User: The target is an acetyltransferase from Bacilli: MMIIHPLAPYRQQVVPLFQRLWGATDMVVSSGQYDIRNLDGFVAVVEQQIVGVLSYVIKPDELEIISLDSLRPNQGIGSQLMHAAEQLVQEQQLQRIAVITTNDNLHALAFYQKRGYQIRAVFPDAVAKARAIKPEIPLVAENGLLIRDELQLAKKIQE

The starting minibinder is: MYYPKNERKLRLYQALLEEGDLTPREFADRALEYAEEQGGDRESYEAALFHLEVYAIVQLDMTDEERERIREVLEELEEKIREQ

Computed backbone of the complex, before any changes:
């Protein structure tokens, strides 16, 4: 049985998890620079294991998802975390929910679009700016695509 | 948004979960065995090391004995990597 919890009580596990998964706790995207050490979010827990993490920031009209990570594919972890974030948007009376991903991440692009998200903005070559700050970002993804552009997807929640 | 640096390494973790309900000790022992079954090369030991590190972070209910066994296997994996 999967239970979604607020991230804060699990921060002492989530911070080292990010360091091990991504080599850093900070995230650089076109919308800003963020750090999991001070972001709000949700964790998914199954049988005393953390299996997923979503982090976000709240802005005047929207919730922006900063990261969404699942340790087990195809078990609905991402969907459950997204549902929690969308419920929070409704409870806070925000207008929309948004997320930035890169051009190479075809799974994420499919995942968000299937859930009603639409491309709202494209930032060509934006990963070069992120790479200037984080040089460890690879040039080429494992699927052979250049890691080059950022795309913002968004979903209107109210109405 | 993030870039998943370690997508390939998550596959070993999933394979170990598919072997059933493993205790933390069994998971640690199995991680080393699995790396050797996958060829016993640097990449296989690095994948096992990564997954056991992630497991140790995300498993919320381990005993001190279980944590110690995990640490022992992590050290053994690090030594195997250095020998490559």
């Amino acid at each position: 049985m999967m239970i979604i919890h607020p991230l804060a009580p699990y921060r002492q596990q989530v911070v080292p998890l990010f360091q091990r998964l991504w080599g850093a706790t900070d995230m650089v995207v076109s919308s800003g620079q963020y750090d999991i050490r001070n972001l709000d979010g949700f964790v998914a827990v199954v049988e005393q294991q953390i299996v997923g993490v979503l982090s976000y920031v709240i802005k005047p009209d929207e919730l922006e998802i900063i990261s969404l990570d699942s340790l087990r594919p195809n078990q609905g972890i991402g969907s459950q975390l997204m549902h929690a974030a969308e419920q929070l948007v409704q409870e806070q009376q925000l207008q929309r929910i948004a997320v930035i991903t890169t051009n190479d991440n075809l799974h994420a692009l499919a995942f968000y679009q299937k859930r009603g998200y639409q491309i709202r903005a494209v930032f060509p070559d934006a990963v070069a700016k992120a790479r200037a700050i984080k040089p460890e970002i690879p040039l080429v993804a494992e699927n052979g695509l250049l890691i080059r552009d950022e795309l913002q997807l968004a979903k209107k929640i109210q109405e | 948004m993030y870039y998943p640096k370690n997508e390939r390494k998550l596959r070993l973790y999933q394979a170990l979960l598919e072997e059933g309900d493993l205790t933390p000790r069994e998971f640690a022992d199995r991680a080393l065995e699995y790396a050797e079954e996958q060829g016993g090369d640097r990449e296989s030991y690095e994948a096992a090391l990564f997954h056991l590190e992630v497991y140790a972070i995300v498993q919320l209910d381990m005993t001190d004995e279980e944590r110690e066994r995990i640490r022992e296997v992590l050290e053994e994996l690090e030594e195997k990597i250095r020998e490559q």

Reply: All structures and binding outcomes here are computed, not measured.

User: The first step is F50S with V58T. Binder Phe50 rests on target Arg20 and Leu21, and Val58 on target Leu17 and Ile50. Are these replacements tolerated without loss of predicted affinity?

Reply: No, predicted affinity is lost. Thr58 adds a hydrogen bond to target Gln49, but Ser50 only grazes target Arg20. Losing the ring probably outweighs that bond. The starting design remains the baseline.

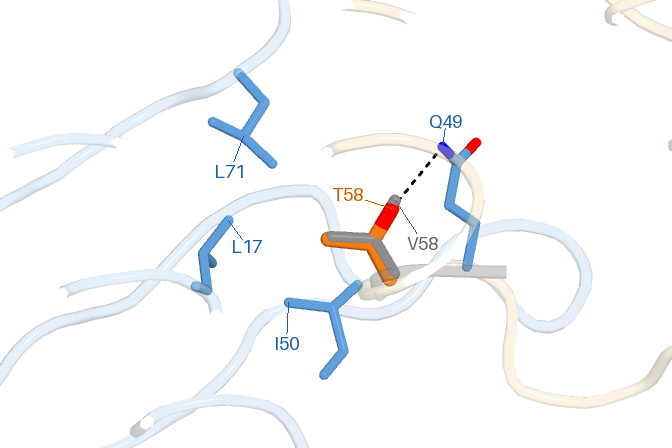
V58T beside target Leu17, Gln49 and Ile50, with the old side chain gray, the new one orange and target residues blue. In every panel, a dashed line is a polar contact in that particular model; a bond that most other predictions lack is treated as absent in the text.

User: Binder Tyr13 brushes target Gln49 and Leu71, and Gln59 hydrogen-bonds to target Gln49. True or false: with Y13Q and Q59V, modelled binding weakens.

Reply: False; it is predicted to improve, making this the baseline. The binder shifts, its Gln13 hydrogen-bonds to the target's Leu71 backbone, and Val59 lies against target Gln49. Either contact could explain the gain.

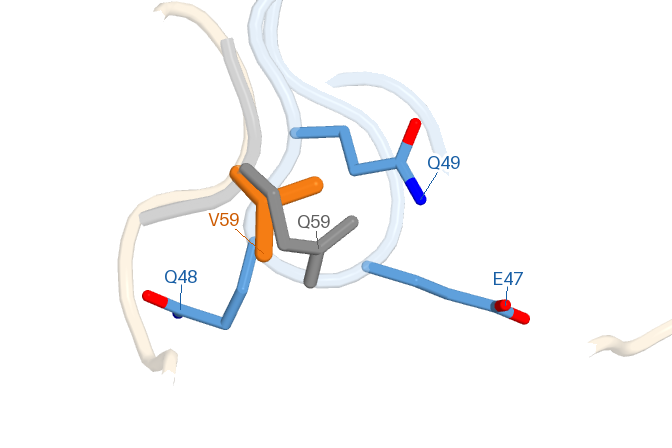
Q59V beside target Glu47, Gln48 and Gln49.

User: Binder Tyr2 has no steady partner, and Lys5 touches target Glu142. Does the Y2H, K5R variant lose predicted affinity?

Reply: No, predicted affinity is roughly preserved, and the baseline stays. His2 hydrogen-bonds to target Trp22 and Asp69, and Arg5 forms a salt bridge with target Asp104. However, the binder shifts and its Gln13 loses its bond, perhaps cancelling these gains.

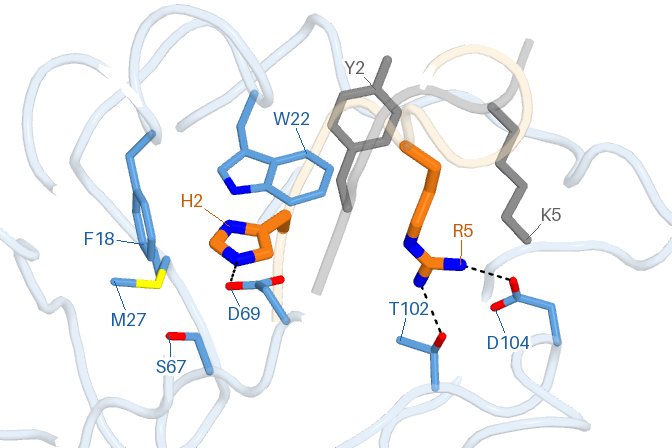
Y2H and K5R among target Trp22, Asp69, Thr102 and Asp104.

User: Binder Met1 has no settled contact, while Lys5 meets target Glu142. Do M1I and K5L leave computed affinity unchanged?

Reply: No, computed affinity actually increases, and both carry forward. Ile1 nestles against target Leu68, His107 and Phe111, with a backbone hydrogen bond to Ser70. Leu5 finds no steady partner, so Ile1's hydrophobic packing is the likelier cause, though neither replacement is isolated.

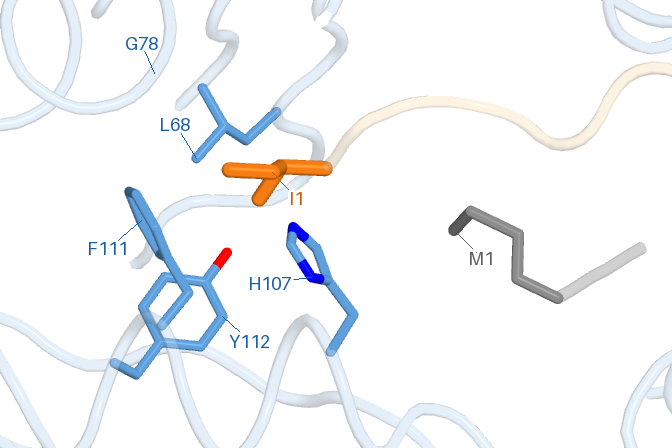
M1I near target Leu68, His107 and Phe111, with the old binder overlaid on the new pose.

User: Binder Ile1 occupies that patch, and Asp61 touches target Gln48. Predict the effect of I1M with D61G on complex formation.

Reply: It is predicted to be strongly disfavoured. The binder moves, and neither new residue holds a contact. Flexible methionine may anchor less well than branched isoleucine, and glycine may loosen its loop.

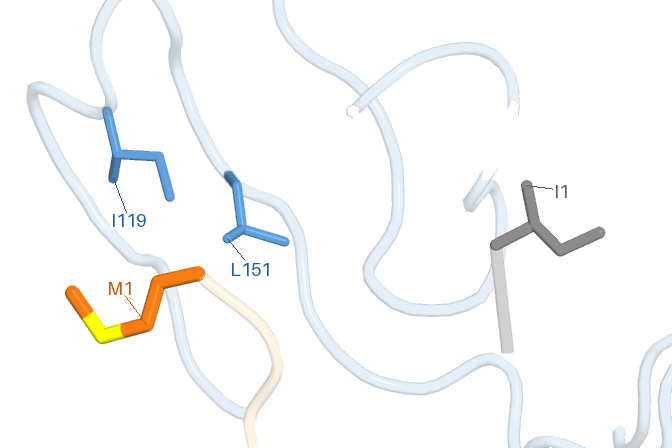
I1M with target Ile119 and Leu151, the old binder overlaid on the new pose.

User: Binder Ile1 sits on target Leu68, His107 and Phe111, while binder Leu17 grazes target Arg72 and Pro73. I1N with L17V would impair recognition. True?

Reply: True, predicted recognition is impaired. Asn1 instead hydrogen-bonds to the target's Ile66 backbone, and Val17 has no lasting contact. A polar amide probably substitutes poorly for hydrophobic packing.

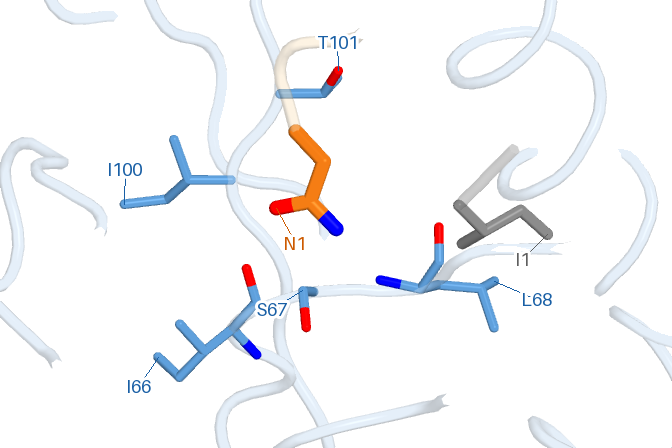
I1N near target Ile66, Ser67 and Leu68, with the old binder overlaid on the new pose.

User: In the binder's third helix, Ile57 touches target Gln13, Pro16 and Leu17; in the following loop, Asp61 meets target Gln48. Are I57W and D61L tolerated?

Reply: No, predicted affinity falls sharply. Trp57 still reaches target Pro16 and Leu17, and Leu61 target Gln48, so the contacts leave this unexplained. Tryptophan's bulk or the lost charge may matter.

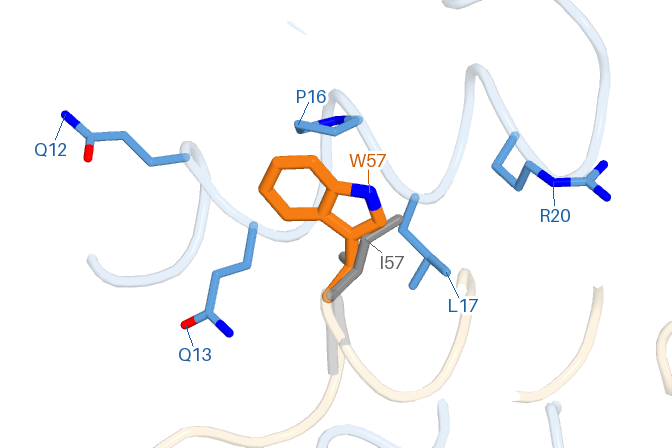
I57W beside target Gln13, Pro16 and Leu17.

User: Binder Phe50 covers target Arg20 and Leu21, and Asp61 meets target Gln48. True or false: with F50L and D61S, modelled binding falls below the baseline.

Reply: True, it is predicted to bind less well. Leu50 keeps only target Arg20, Ser61 skims target Gln48, and the shifted binder loses much of Ile1's packing. Spanning Arg20 and Leu21 may require the larger ring.

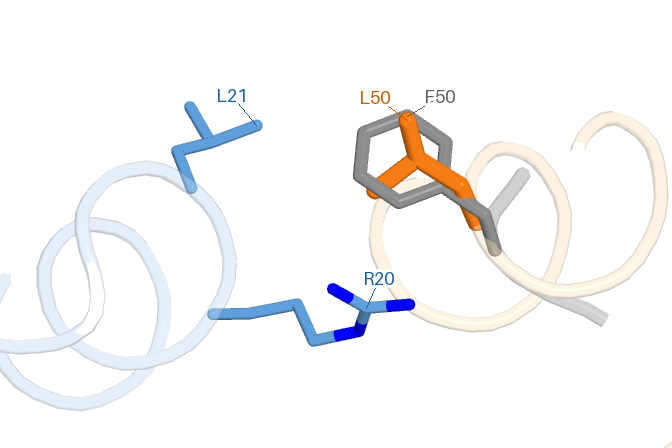
F50L beside target Arg20 and Leu21.

User: Binder His51 has no steady partner, and Val58 rests on target Leu17 and Ile50. Does the H51V, V58T variant lose predicted affinity?

Reply: No, it gains predicted affinity and becomes the baseline. Thr58, shaped like valine, keeps that packing and hydrogen-bonds to target Gln49. Binder Ile1 trades its backbone bond with target Ser70 for bonds to Asn105 and Tyr112. Val51 holds no contact but could help indirectly. V58T also accompanied the first step's loss, which casts suspicion on F50S there.

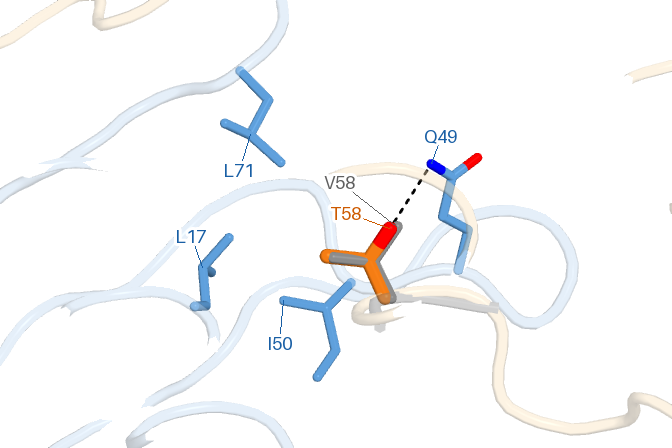
V58T among target Leu17, Gln49, Ile50 and Leu71.

User: Binder Gln13 bonds to the target's Leu71 backbone, and Leu60 sits among target Tyr10, Gln13, Val45, Gln48 and Ile50. Do Q13V and L60N leave computed affinity intact?

Reply: No, computed affinity drops steeply. The binder shifts, and its Val13 loses the bond. Asn60 hydrogen-bonds to target Gln13 and Gln48 but abandons Tyr10, Val45 and Ile50, suggesting that polar bonds cannot replace filling this pocket.

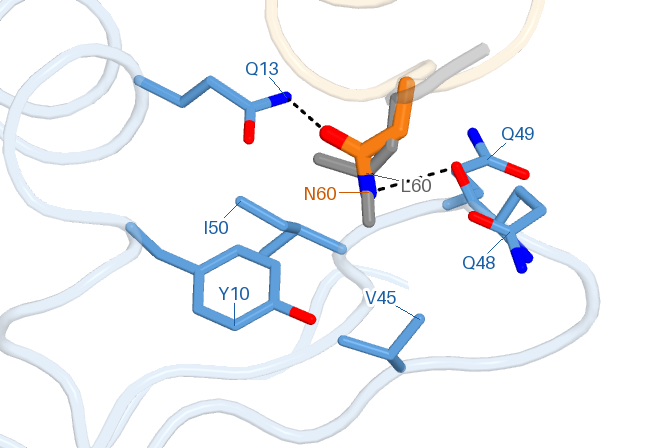
L60N among target Tyr10, Gln13, Val45, Gln48 and Ile50.

User: Binder Leu17 leans on target Arg72, and Leu60 fills that pocket. How should L17F with L60A affect complex formation?

Reply: It is predicted to be heavily disfavoured. Phe17 still meets target Arg72, but Ala60 retains only target Gln48. Alanine is probably too short for the pocket.

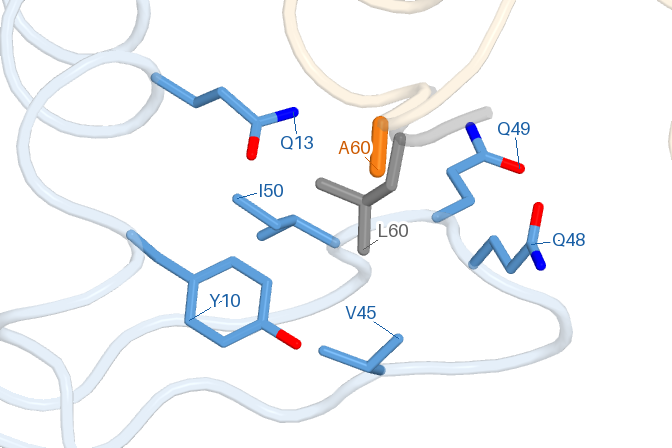
L60A among target Tyr10, Val45, Gln48 and Ile50.

User: Binder Pro4 lies against target Leu21, Trp22 and Leu71, and Asp61 against target Gln48. P4A with D61G would impair recognition. True?

Reply: True, recognition is expected to suffer. Neither new residue keeps a steady contact. Both the lost packing and more flexible loops could contribute.

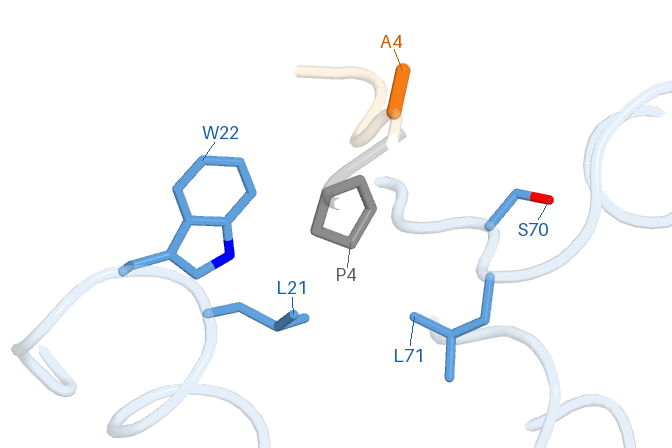
P4A near target Leu21, Trp22 and Leu71.

User: Binder Pro4 has those same partners, and Tyr55 brushes target Gln49. Are P4K and Y55H tolerated?

Reply: No, modelled affinity is lost. Lys4 makes a backbone bond with target Leu21 but leaves Trp22 and Leu71, while His55 hydrogen-bonds to target Gln49. The binder shifts and its Ile1 loses contacts, so rigid proline may help position the terminus.

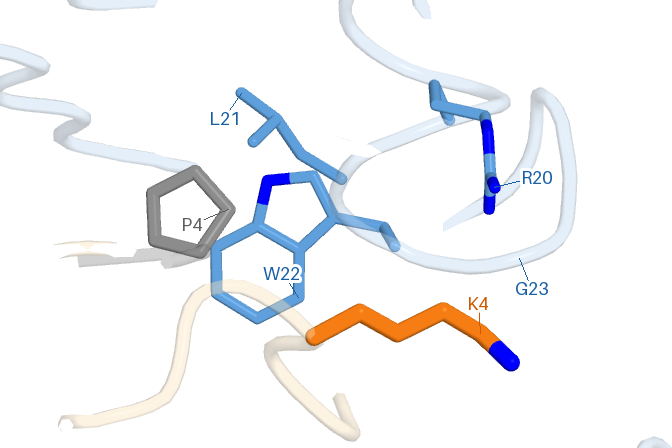
P4K near target Leu21, Trp22 and Gly23, with the old binder overlaid on the new pose.

User: Binder Ile1 contacts target Leu68, Ala108 and Phe111, and Pro4 target Leu21, Trp22 and Leu71. True or false: I1M with P4S weakens predicted binding.

Reply: True, predicted binding is weaker. Met1 relocates to target Trp22, Val29, Thr101 and Thr102, while Ser4 hardly reaches target Ser70. The rearranged terminus apparently cannot make up for the original packing.

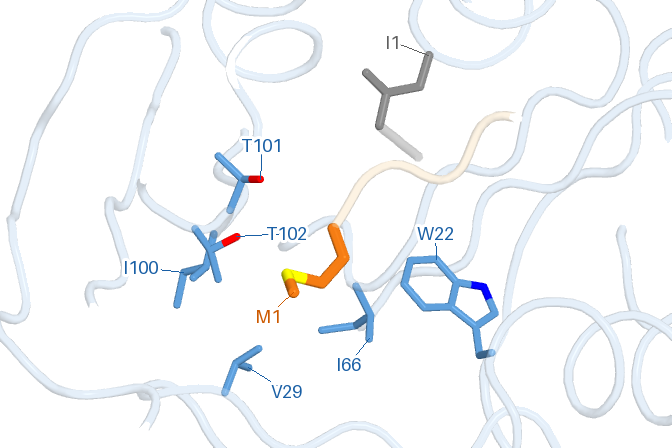
I1M near target Trp22, Val29, Thr101 and Thr102, with the old binder overlaid on the new pose.

User: Binder Gln13 bonds to target Leu71, and Leu60 fills its pocket while pairing backbones with target Gln48. Does the Q13Y, L60P variant lose predicted affinity?

Reply: Yes, the predicted loss is large. The binder shifts, and its Tyr13 touches target Leu71 without the bond. Pro60, lacking a backbone NH, loses the pairing and nearly all the packing, probably the greater cost.

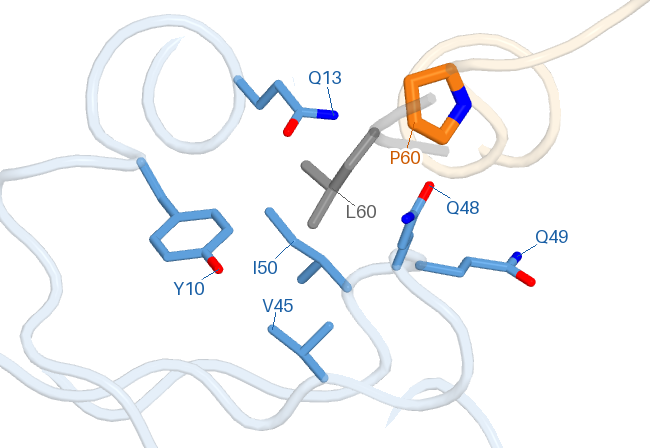
L60P among target Tyr10, Gln13, Val45, Gln48 and Ile50.

User: Binder Tyr2 touches target Trp22 and pairs backbones with target Leu68 and Ser70; binder Leu10 rests on target Pro73. Do Y2M and L10S leave computed affinity intact?

Reply: Yes, computed affinity is about the same, and the baseline stays. Met2 preserves those contacts, perhaps because they rely mainly on backbone. Ser10 only grazes target Pro73, at little apparent cost.

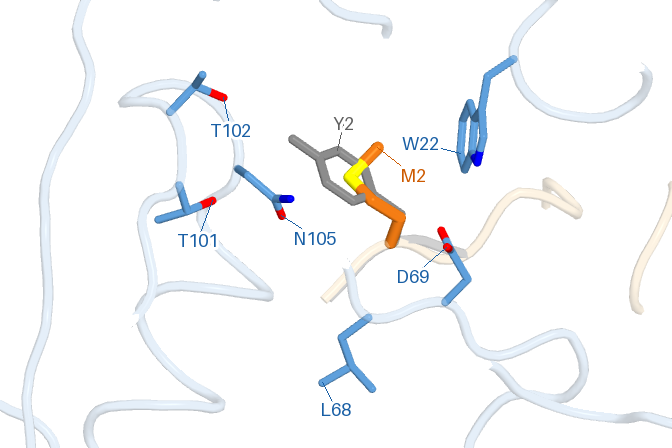
Y2M near target Trp22, Leu68 and Asp69.

User: Which design comes out best, and what does this target want?

Reply: The design carrying M1I, K5L, Y13Q, H51V, V58T and Q59V is predicted to bind far better than the start, with a confidently modelled interface: IYYPLNERKLRLQQALLEEGDLTPREFADRALEYAEEQGGDRESYEAALFVLEVYAITVLDMTDEERERIREVLEELEEKIREQ

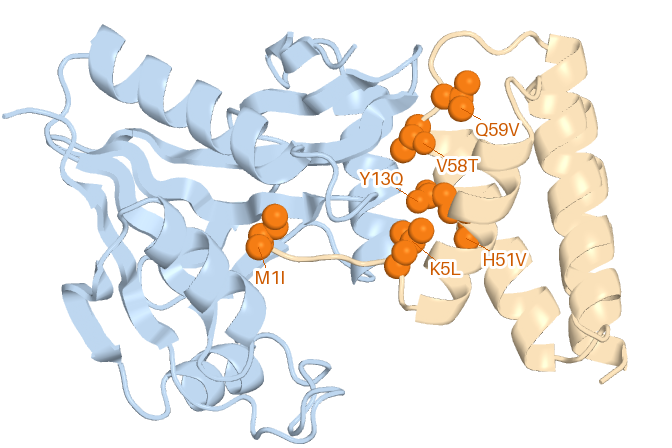
The final complex, with the target pale blue, the binder pale orange and side chains that differ from the start as orange spheres.

The predictions favor hydrophobic anchors in two regions, although paired replacements leave individual roles inferred. At the binder's N-terminus, they favor branched Ile1 against target Leu68, Ala108 and Phe111, and rigid Pro4 against target Leu21, Trp22 and Leu71. In and after the third helix, they favor aromatic Phe50 over target Arg20 and Leu21, aliphatic Ile57 on target Pro16 and Leu17, and especially Leu60 in the pocket of target Tyr10, Val45 and Ile50.

Polar groups appear useful where they sacrifice little packing, as with binder Gln13 bonding to target Leu71 and binder Thr58 to target Gln49. Binder positions 2 and 10 look more forgiving. The predictions argue against shrinking the anchors or making them polar, and against methionine at binder position 1, tryptophan at 57 or proline at 60. Keeping binder Asp61 looks prudent too, since every variant replacing it fares worse, though each also alters an anchor.